# Designing a nanobody against an S-protein homolog from Erythranthe guttata

The target, an S-protein homolog: MASEKRKCIITPKYTIYVANSLPSDSPQLRLHCASKDDDLGFHNLTTGQIFKWDFCNSYIQNTLFFCHLWWGSKDRAFVVFSSKHRNECFSHSCYWEADPEGILFDGVYPPQILVKYYDWKNASGI

The starting nanobody (VHH): QVQLQESGGGLVQPGGSLRLSCAASGSTISTYTLGWYRQAPGKQRELVAAIGRHGSTMYADSVKGRFTISRDNAKNTVYLQMNSLKPEDTAVYYCTALLPLTLTMYWGQGTQVTVSS

Predicted complex (target, then binder):
Amino acid sequence: MASEKRKCIITPKYTIYVANSLPSDSPQLRLHCASKDDDLGFHNLTTGQIFKWDFCNSYIQNTLFFCHLWWGSKDRAFVVFSSKHRNECFSHSCYWEADPEGILFDGVYPPQILVKYYDWKNASGI
Amino acid sequence: QVQLQESGGGLVQPGGSLRLSCAASGSTISTYTLGWYRQAPGKQRELVAAIGRHGSTMYADSVKGRFTISRDNAKNTVYLQMNSLKPEDTAVYYCTALLPLTLTMYWGQGTQVTVSS
């Protein structure tokens, strides 16, 4: 559990997972996640580790979290949760996984069927 | 639209220091995630340092303890203090700004840092 102290009185609690499924002999996954109001900081993950947190969805439906992930010379910034698309997180869980082929998503935890949502970018000029 | 301009690069001997500056214009940077990347000839561009809007930082392992990223929101500027420079730090250094709500990343044109004896 990302936080056992958090209780959502009016709105559903959502849990976001960002997992490293990259090869253990490749660079560690580095990430930075934030919303308008919260900055969750920078983190390094080794293969198999998960960074997770929970939050209360806004009752005016305006919650947005994004993450920026780095893998060696590759990176990707993307939305990990939006109140507008909250229905994709079927169990109030949004699972994201970094994989060599890209960034994968499943709306349940533990994941059942991962779908690639984003490619890695090679903006650093390889 | 944010425009980024790096300065402070140059030629320095091993063990020396440089301070890179990156001035932003077109928008205030107070809500942006700011960073420095570098690219050596024939190598992939890599993240050197990043700083969040609340001051949290991250560094590449190769520069930890030697480089310090900082931001001055009043001057709309991000800095990279580079100490104990090594020949392997030779690269073009790029300033970046990521606008969280649009996920737009802005890049400067780069400044050359050369460390050689």

Residues are numbered sequentially along each chain, not by an antibody scheme. All structures and outcomes here are computed predictions, untested by experiment.

The site lies mostly on target strands bearing Phe42, Phe66, Trp70 and Arg30, with Asp39 in a neighbouring loop. The nanobody's CDR2 loop covers target Asp39 and Phe42, its CDR3 loop meets the patch around target Phe66 and Ala77, and its framework reaches target Trp70 and Ser73. Each mutant is built from and compared with the best design so far, called the reference.

## CDR2 and the Asp39 loop

Binder Arg53 hydrogen-bonds to the backbone of target Ser35 and Lys36. What does Arg53Ser do?

Predicted binding is improved, and this mutant becomes the reference. Serine gives up those bonds and only grazes target Asp39, so the contacts do not explain the gain. Perhaps holding a long, flexible arginine in place costs more than its bonds return.

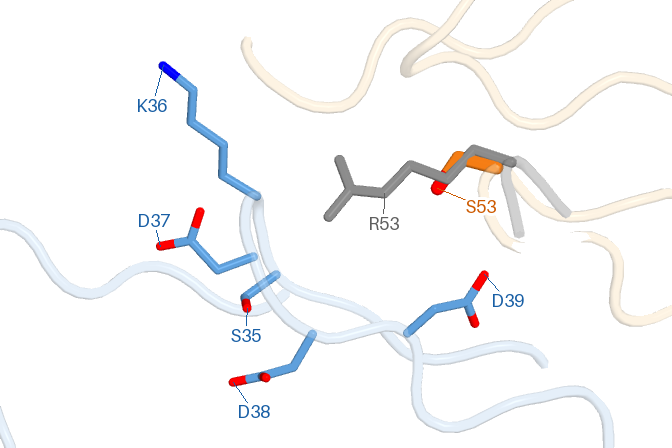
Arg53Ser beside target Ser35 to Asp39, with the old side chain gray, the new one orange and target residues blue. Here and below, any dashes link polar atoms that lie close in one sampled model; some don't hold up in repeat predictions, and the text doesn't count them.

Binder Gly52 lightly touches target His32, Asp39 and Phe42. How does Gly52Phe fare?

The result is a large predicted loss, with no reliable placement on the target. A phenyl ring probably needs more room than this position offers.

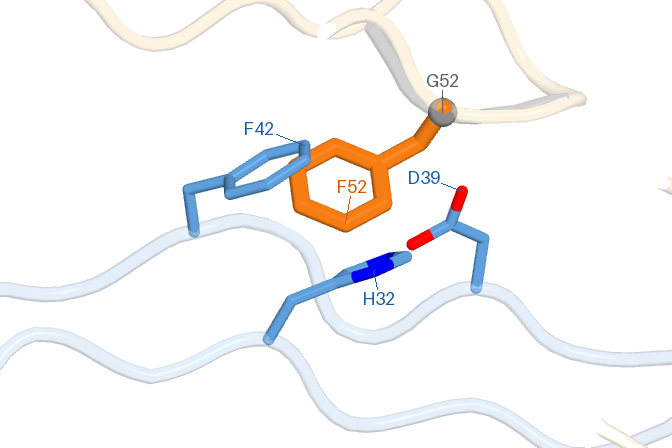
Gly52Phe laid onto the reference pose, with target His32, Asp39 and Phe42.

## The Phe42 and Phe66 patches

Binder Ser56 rests on target Phe42, and binder Leu103 on target Phe66, Ala77 and Phe78. What follows from Ser56Asp + Leu103Gly?

The mutant is predicted to bind far more weakly and has no dependable bound structure. Glycine removes a hydrophobic side chain, while aspartate brings negative charge near target Asp39. Either could be responsible.

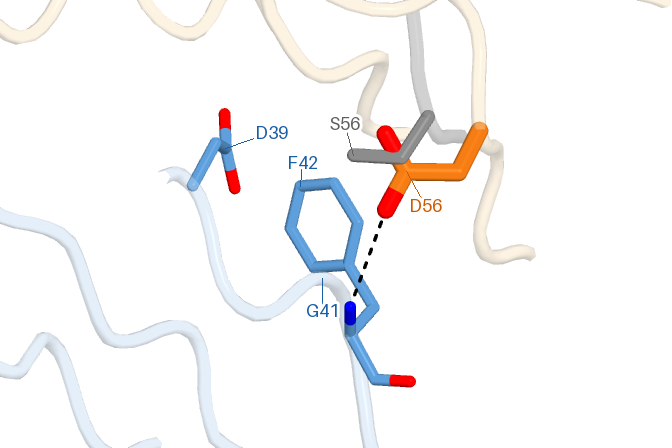
Ser56Asp with target Asp39, Gly41 and Phe42.

Binder Met58 lies against target Arg30, Phe42 and Trp70. What about Met58Lys + Leu103Gly, which also alters the leucine on the target's Phe66 patch?

The modelled interaction gets much weaker, and the new contacts are uncertain. Lysine may be repelled by target Arg30, but the missing leucine could be enough by itself.

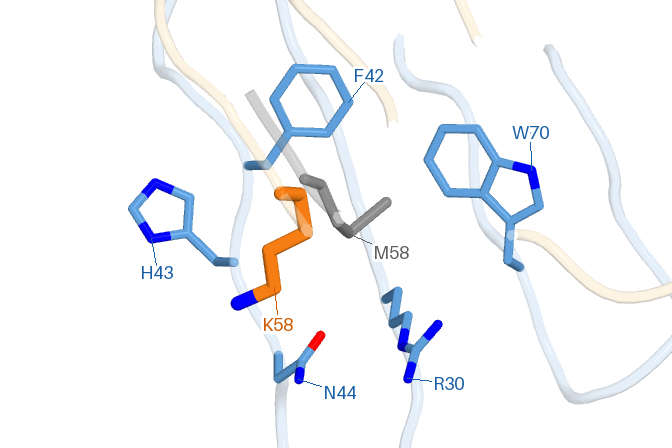
Met58Lys with target Arg30, Phe42 and Trp70.

Starting from those same contacts, how does Met58Arg + Leu103Gly compare with the reference?

Predicted binding is greatly reduced, with no clear docking arrangement. Arginine can stack on aromatic rings, but it too puts positive charge beside target Arg30. All three mutants containing Leu103Gly fare badly, which casts suspicion on that change without isolating it.

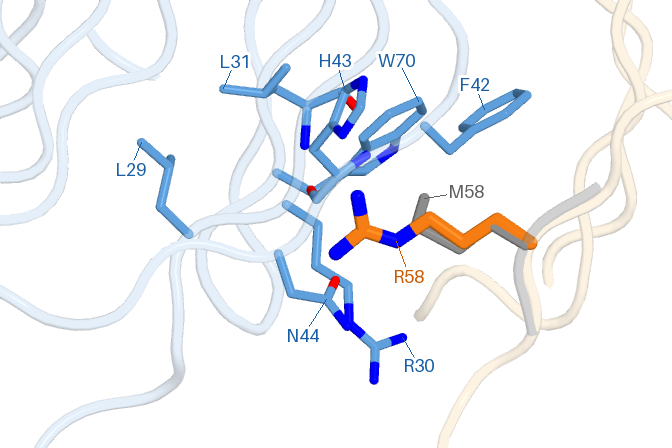
Met58Arg laid onto the reference pose, with target Arg30, Phe42 and Trp70.

Binder Ile51 brushes target Phe42, while binder Leu103 sits among target Phe66, Ala77 and Phe78. What is the effect of Ile51Val + Leu103Tyr?

This is expected to be a much weaker binder, and it cannot be placed with confidence. Valine merely trims a marginal contact, so the likelier cause is tyrosine, whose rigid ring and polar tip may not fit the leucine's space.

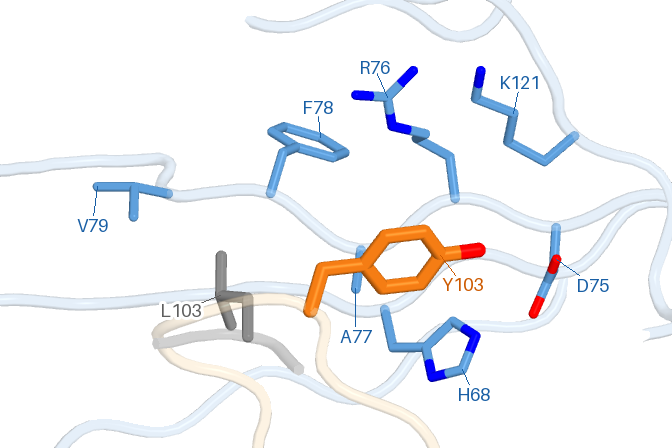
Leu103Tyr with target His68, Ala77 and Phe78.

Binder Ala50 presses against target Phe42, and binder Met105 skims target His68 and Asp75. What happens with Ala50Ile + Met105Leu?

A large predicted loss follows, leaving no trustworthy contacts to inspect. Since alanine already reaches target Phe42, isoleucine may crowd the ring, although Met105Leu could contribute.

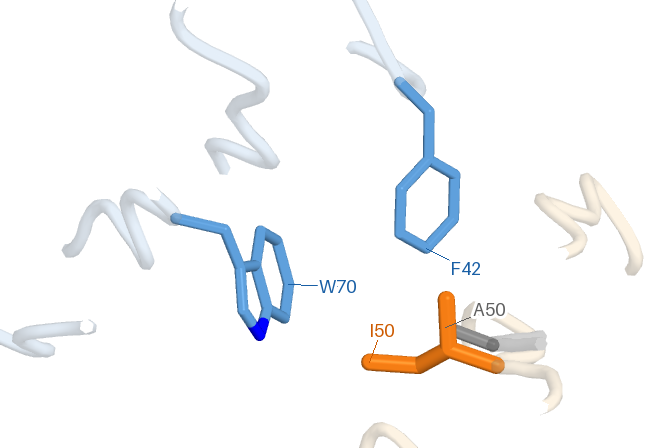
Ala50Ile with target Phe42 and Trp70.

Binder Tyr59 makes a backbone hydrogen bond to target Arg30. Where does Tyr59Pro leave the design?

Predicted binding is essentially unchanged, and the reference keeps its tyrosine. Proline retains only a faint contact with target Arg30, suggesting that neither the hydrogen bond nor the aromatic ring is essential.

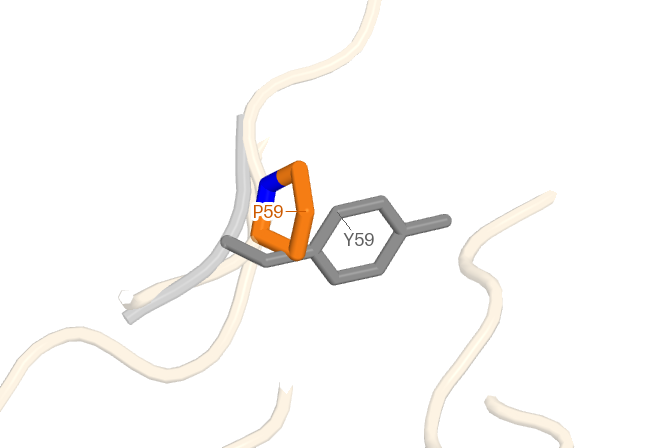
Tyr59Pro, with no target residue near enough to be drawn.

Binder Leu98 contacts target Phe66, His68 and Ala77, and binder Pro100 also leans on that phenylalanine. What does Leu98Val + Pro100Gly do?

The modelled interaction gets weaker. Valine has no lasting target contact and glycine hardly reaches target Phe66, although binder Leu101 now settles against target Leu64. That new contact apparently cannot make up for the lost packing, and replacing proline with glycine may also loosen the loop.

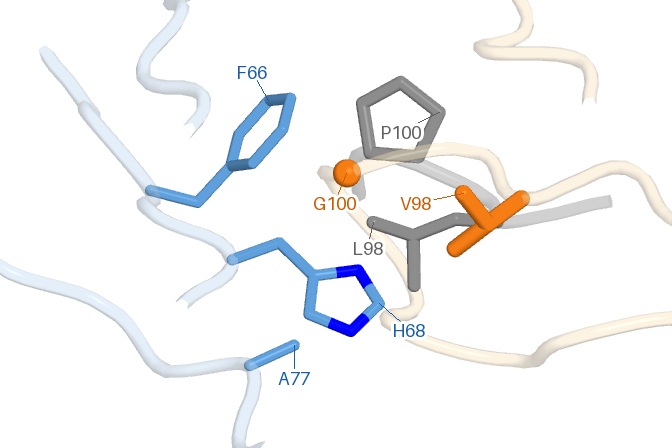
Leu98Val + Pro100Gly with target Phe66, His68 and Ala77.

With binder Ser56 on target Phe42 and binder Met105 just reaching target His68 and Asp75, how does Ser56Asp + Met105Trp turn out?

Predicted binding is sharply reduced, and no convincing complex emerges. Repulsion from target Asp39 would fit both mutants containing Ser56Asp, but tryptophan's bulk is another candidate here. The reference still carries only Arg53Ser.

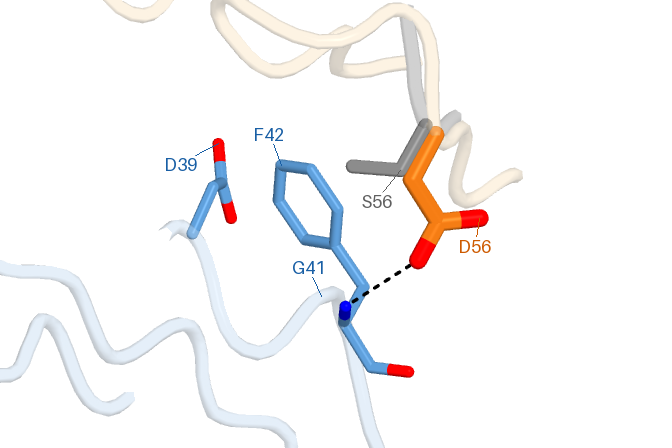
Ser56Asp beside target Asp39, Gly41 and Phe42.

## Between Asp39 and Phe42

Binder Gly52 has slight contact with target His32, Asp39 and Phe42, and binder Thr57 with the last of these. What comes of Gly52Ser + Thr57Met?

The mutant is predicted to bind more tightly, and both changes enter the reference. Ser52 hydrogen-bonds to target Asp39 and lies against target Phe42, while Met57 still only grazes that ring. Binder Thr33 loses its packing against target His32. The contacts point to serine, a small donor well suited to a carboxylate, though neither change is tested alone.

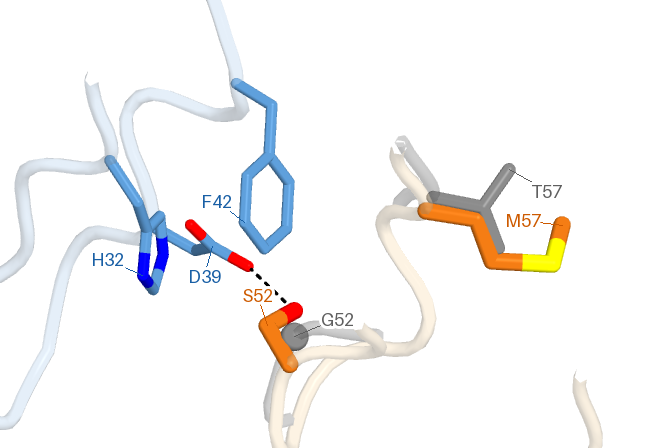
Gly52Ser + Thr57Met with target His32, Asp39 and Phe42.

Binder Ser52 and Ser56 now each hydrogen-bond to target Asp39 and touch target Phe42. What does Ser52Thr + Ser56Leu bring?

It brings a large predicted loss. Thr52 keeps the hydrogen bond and presses on target His32, Asp39 and Phe42. Leu56 rests against target Asp39, losing both the hydrogen bond and the contact with target Phe42. Threonine's extra methyl may crowd a tight space, or leucine may cover a charge without any compensating contact with the ring.

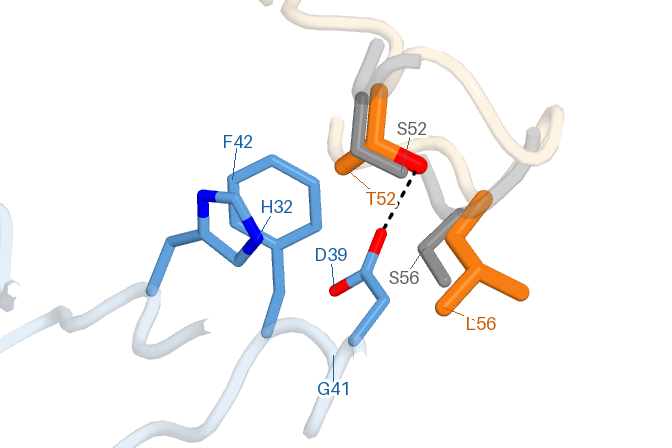
Ser52Thr + Ser56Leu with target His32, Asp39, Gly41 and Phe42.

Binder Ser52 bonds to target Asp39, while binder Met105 lies at the fringe of target His68 and Asp75. How does Ser52Asn + Met105His fare?

The modelled interaction gets far weaker, and its geometry is unresolved. Asparagine can donate hydrogen bonds too, but may be too large for position 52. Its effect cannot be separated from the histidine's.

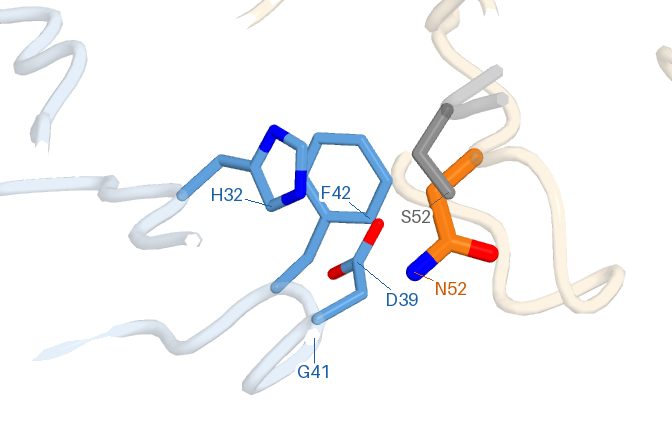
Ser52Asn with target His32, Asp39, Gly41 and Phe42.

Binder His54 leans on target Asp39, the hydrogen-bond partner of binder Ser52. What is the outcome of Ser52Ile + His54Asp?

A far weaker binder is expected, with no settled position on the target. Both changes plausibly suit target Asp39 poorly: isoleucine replaces a donor with branched hydrocarbon, and aspartate adds a like charge.

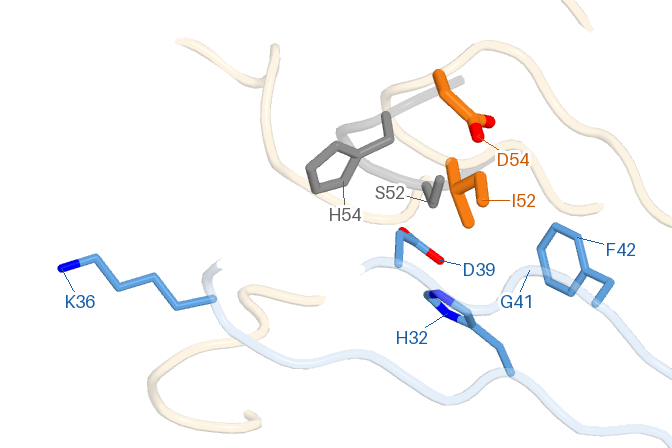
Ser52Ile + His54Asp with target His32, Lys36, Asp39 and Phe42.

Binder Ser56 bonds to target Asp39 and contacts target Phe42, whereas binder Leu99 has no persistent target contact. What results from Ser56Phe + Leu99Arg?

There is a predicted gain, and this mutant becomes the reference. Phe56 gives up the hydrogen bond but spreads across target Asp39, Gly41 and Phe42. A flat ring may cover this surface better than leucine, which does not pack against the target's phenylalanine. Arg99 finds no steady partner, yet an indirect contribution from it remains possible.

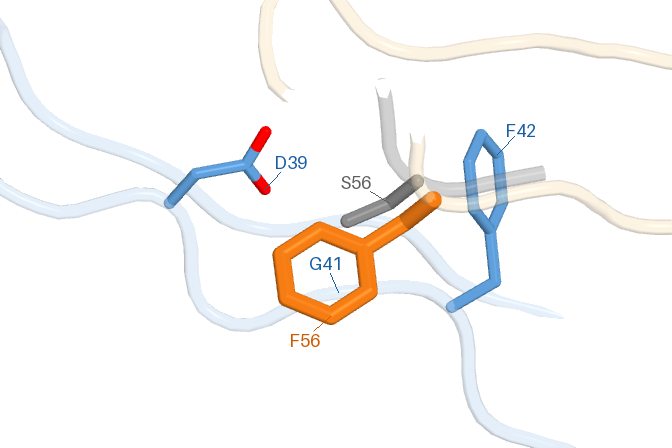
Ser56Phe with target Asp39, Gly41 and Phe42.

## The flanks at Arg30 and Leu64

Binder Ile51 skims target Phe42, and binder Met58 spans target Arg30, Phe42 and Trp70. What does Ile51Phe + Met58Arg do?

The mutant is predicted to bind much more weakly and lacks a reliable bound arrangement. Binder Leu103 is intact this time, which strengthens the case against positive charge at position 58, though a ring at position 51 might also distort CDR2.

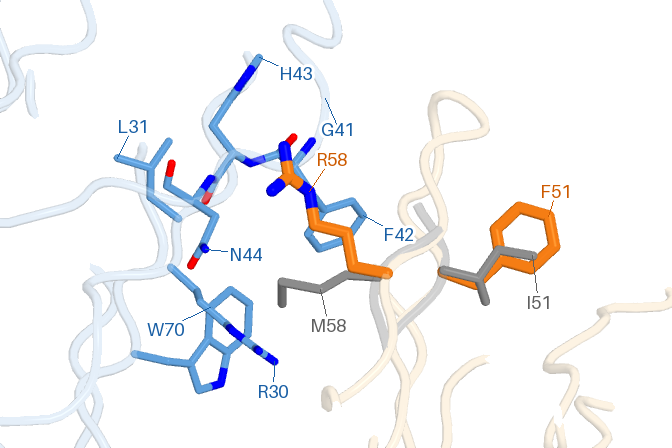
Ile51Phe + Met58Arg laid onto the reference pose, with target Arg30, Phe42 and Trp70.

Binder Leu101 makes glancing contact with target Lys36, Leu64 and Phe66, as binder Ile51 does with target Phe42. How does Ile51Val + Leu101Met compare?

Predicted binding is about the same, so neither change is kept. Met101 sits more fully against target Leu64 and Phe66, while Val51 remains marginal. Added contact evidently need not mean a gain. The apparent tolerance of valine also supports Leu103Tyr as the cause of the earlier loss with Ile51Val.

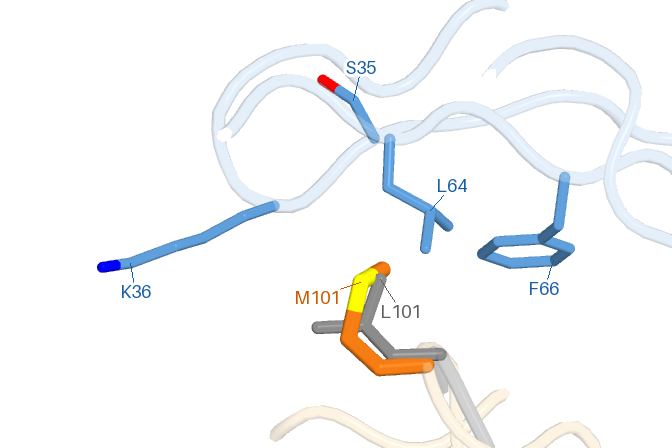
Leu101Met with target Ser35, Lys36, Leu64 and Phe66.

## The whole interface

The best design overall carries Gly52Ser + Arg53Ser + Ser56Phe + Thr57Met + Leu99Arg. It is predicted to bind far more tightly than the starting nanobody, and its interface is modelled with confidence.

Its sequence: QVQLQESGGGLVQPGGSLRLSCAASGSTISTYTLGWYRQAPGKQRELVAAISSHGFMMYADSVKGRFTISRDNAKNTVYLQMNSLKPEDTAVYYCTALRPLTLTMYWGQGTQVTVSS

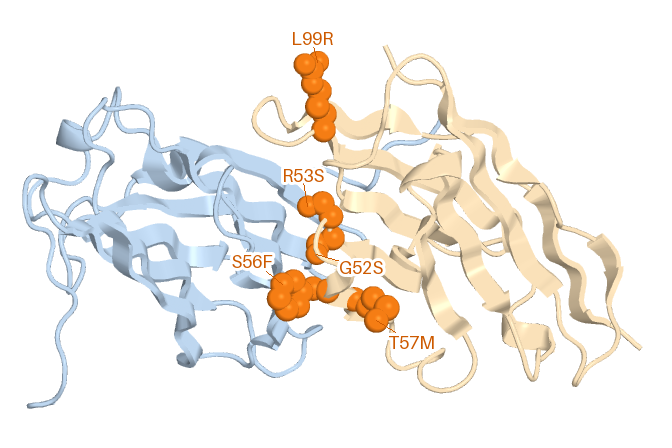
The final complex, with the target pale blue, the binder pale orange and side chains that differ from the start as orange spheres.

Around target Asp39 and Phe42, the predictions favor hydrogen-bond donors and closely fitted packing. Binder Ser52 and His54 bond to the aspartate, while binder Ala50, Phe56 and Met58 surround the ring. Serine is preferred to arginine at position 53, the only gain traced to a single change. Binder Met57 and Arg99 have no demonstrated role of their own.

On the target's Phe66 patch, the predictions favor keeping the hydrophobic Leu98, Pro100 and Leu103 of CDR3. The framework, which is never varied, completes the interface: binder Tyr37 and Leu47 meet target Trp70, binder Gln44 bonds to target Ser73, and binder Asp61 forms a salt bridge with target Arg30.

The clearest thing to avoid is bulk at binder position 52. Less certainly, because the evidence comes from paired changes, the predictions disfavor a larger residue at 50, negative charge at 54 or 56, positive charge at 58, smaller residues at 98 and 100, and glycine or tyrosine at 103. Every mutant that replaces binder Met105 also shows a large predicted loss, so that residue is safest kept despite its slight contact.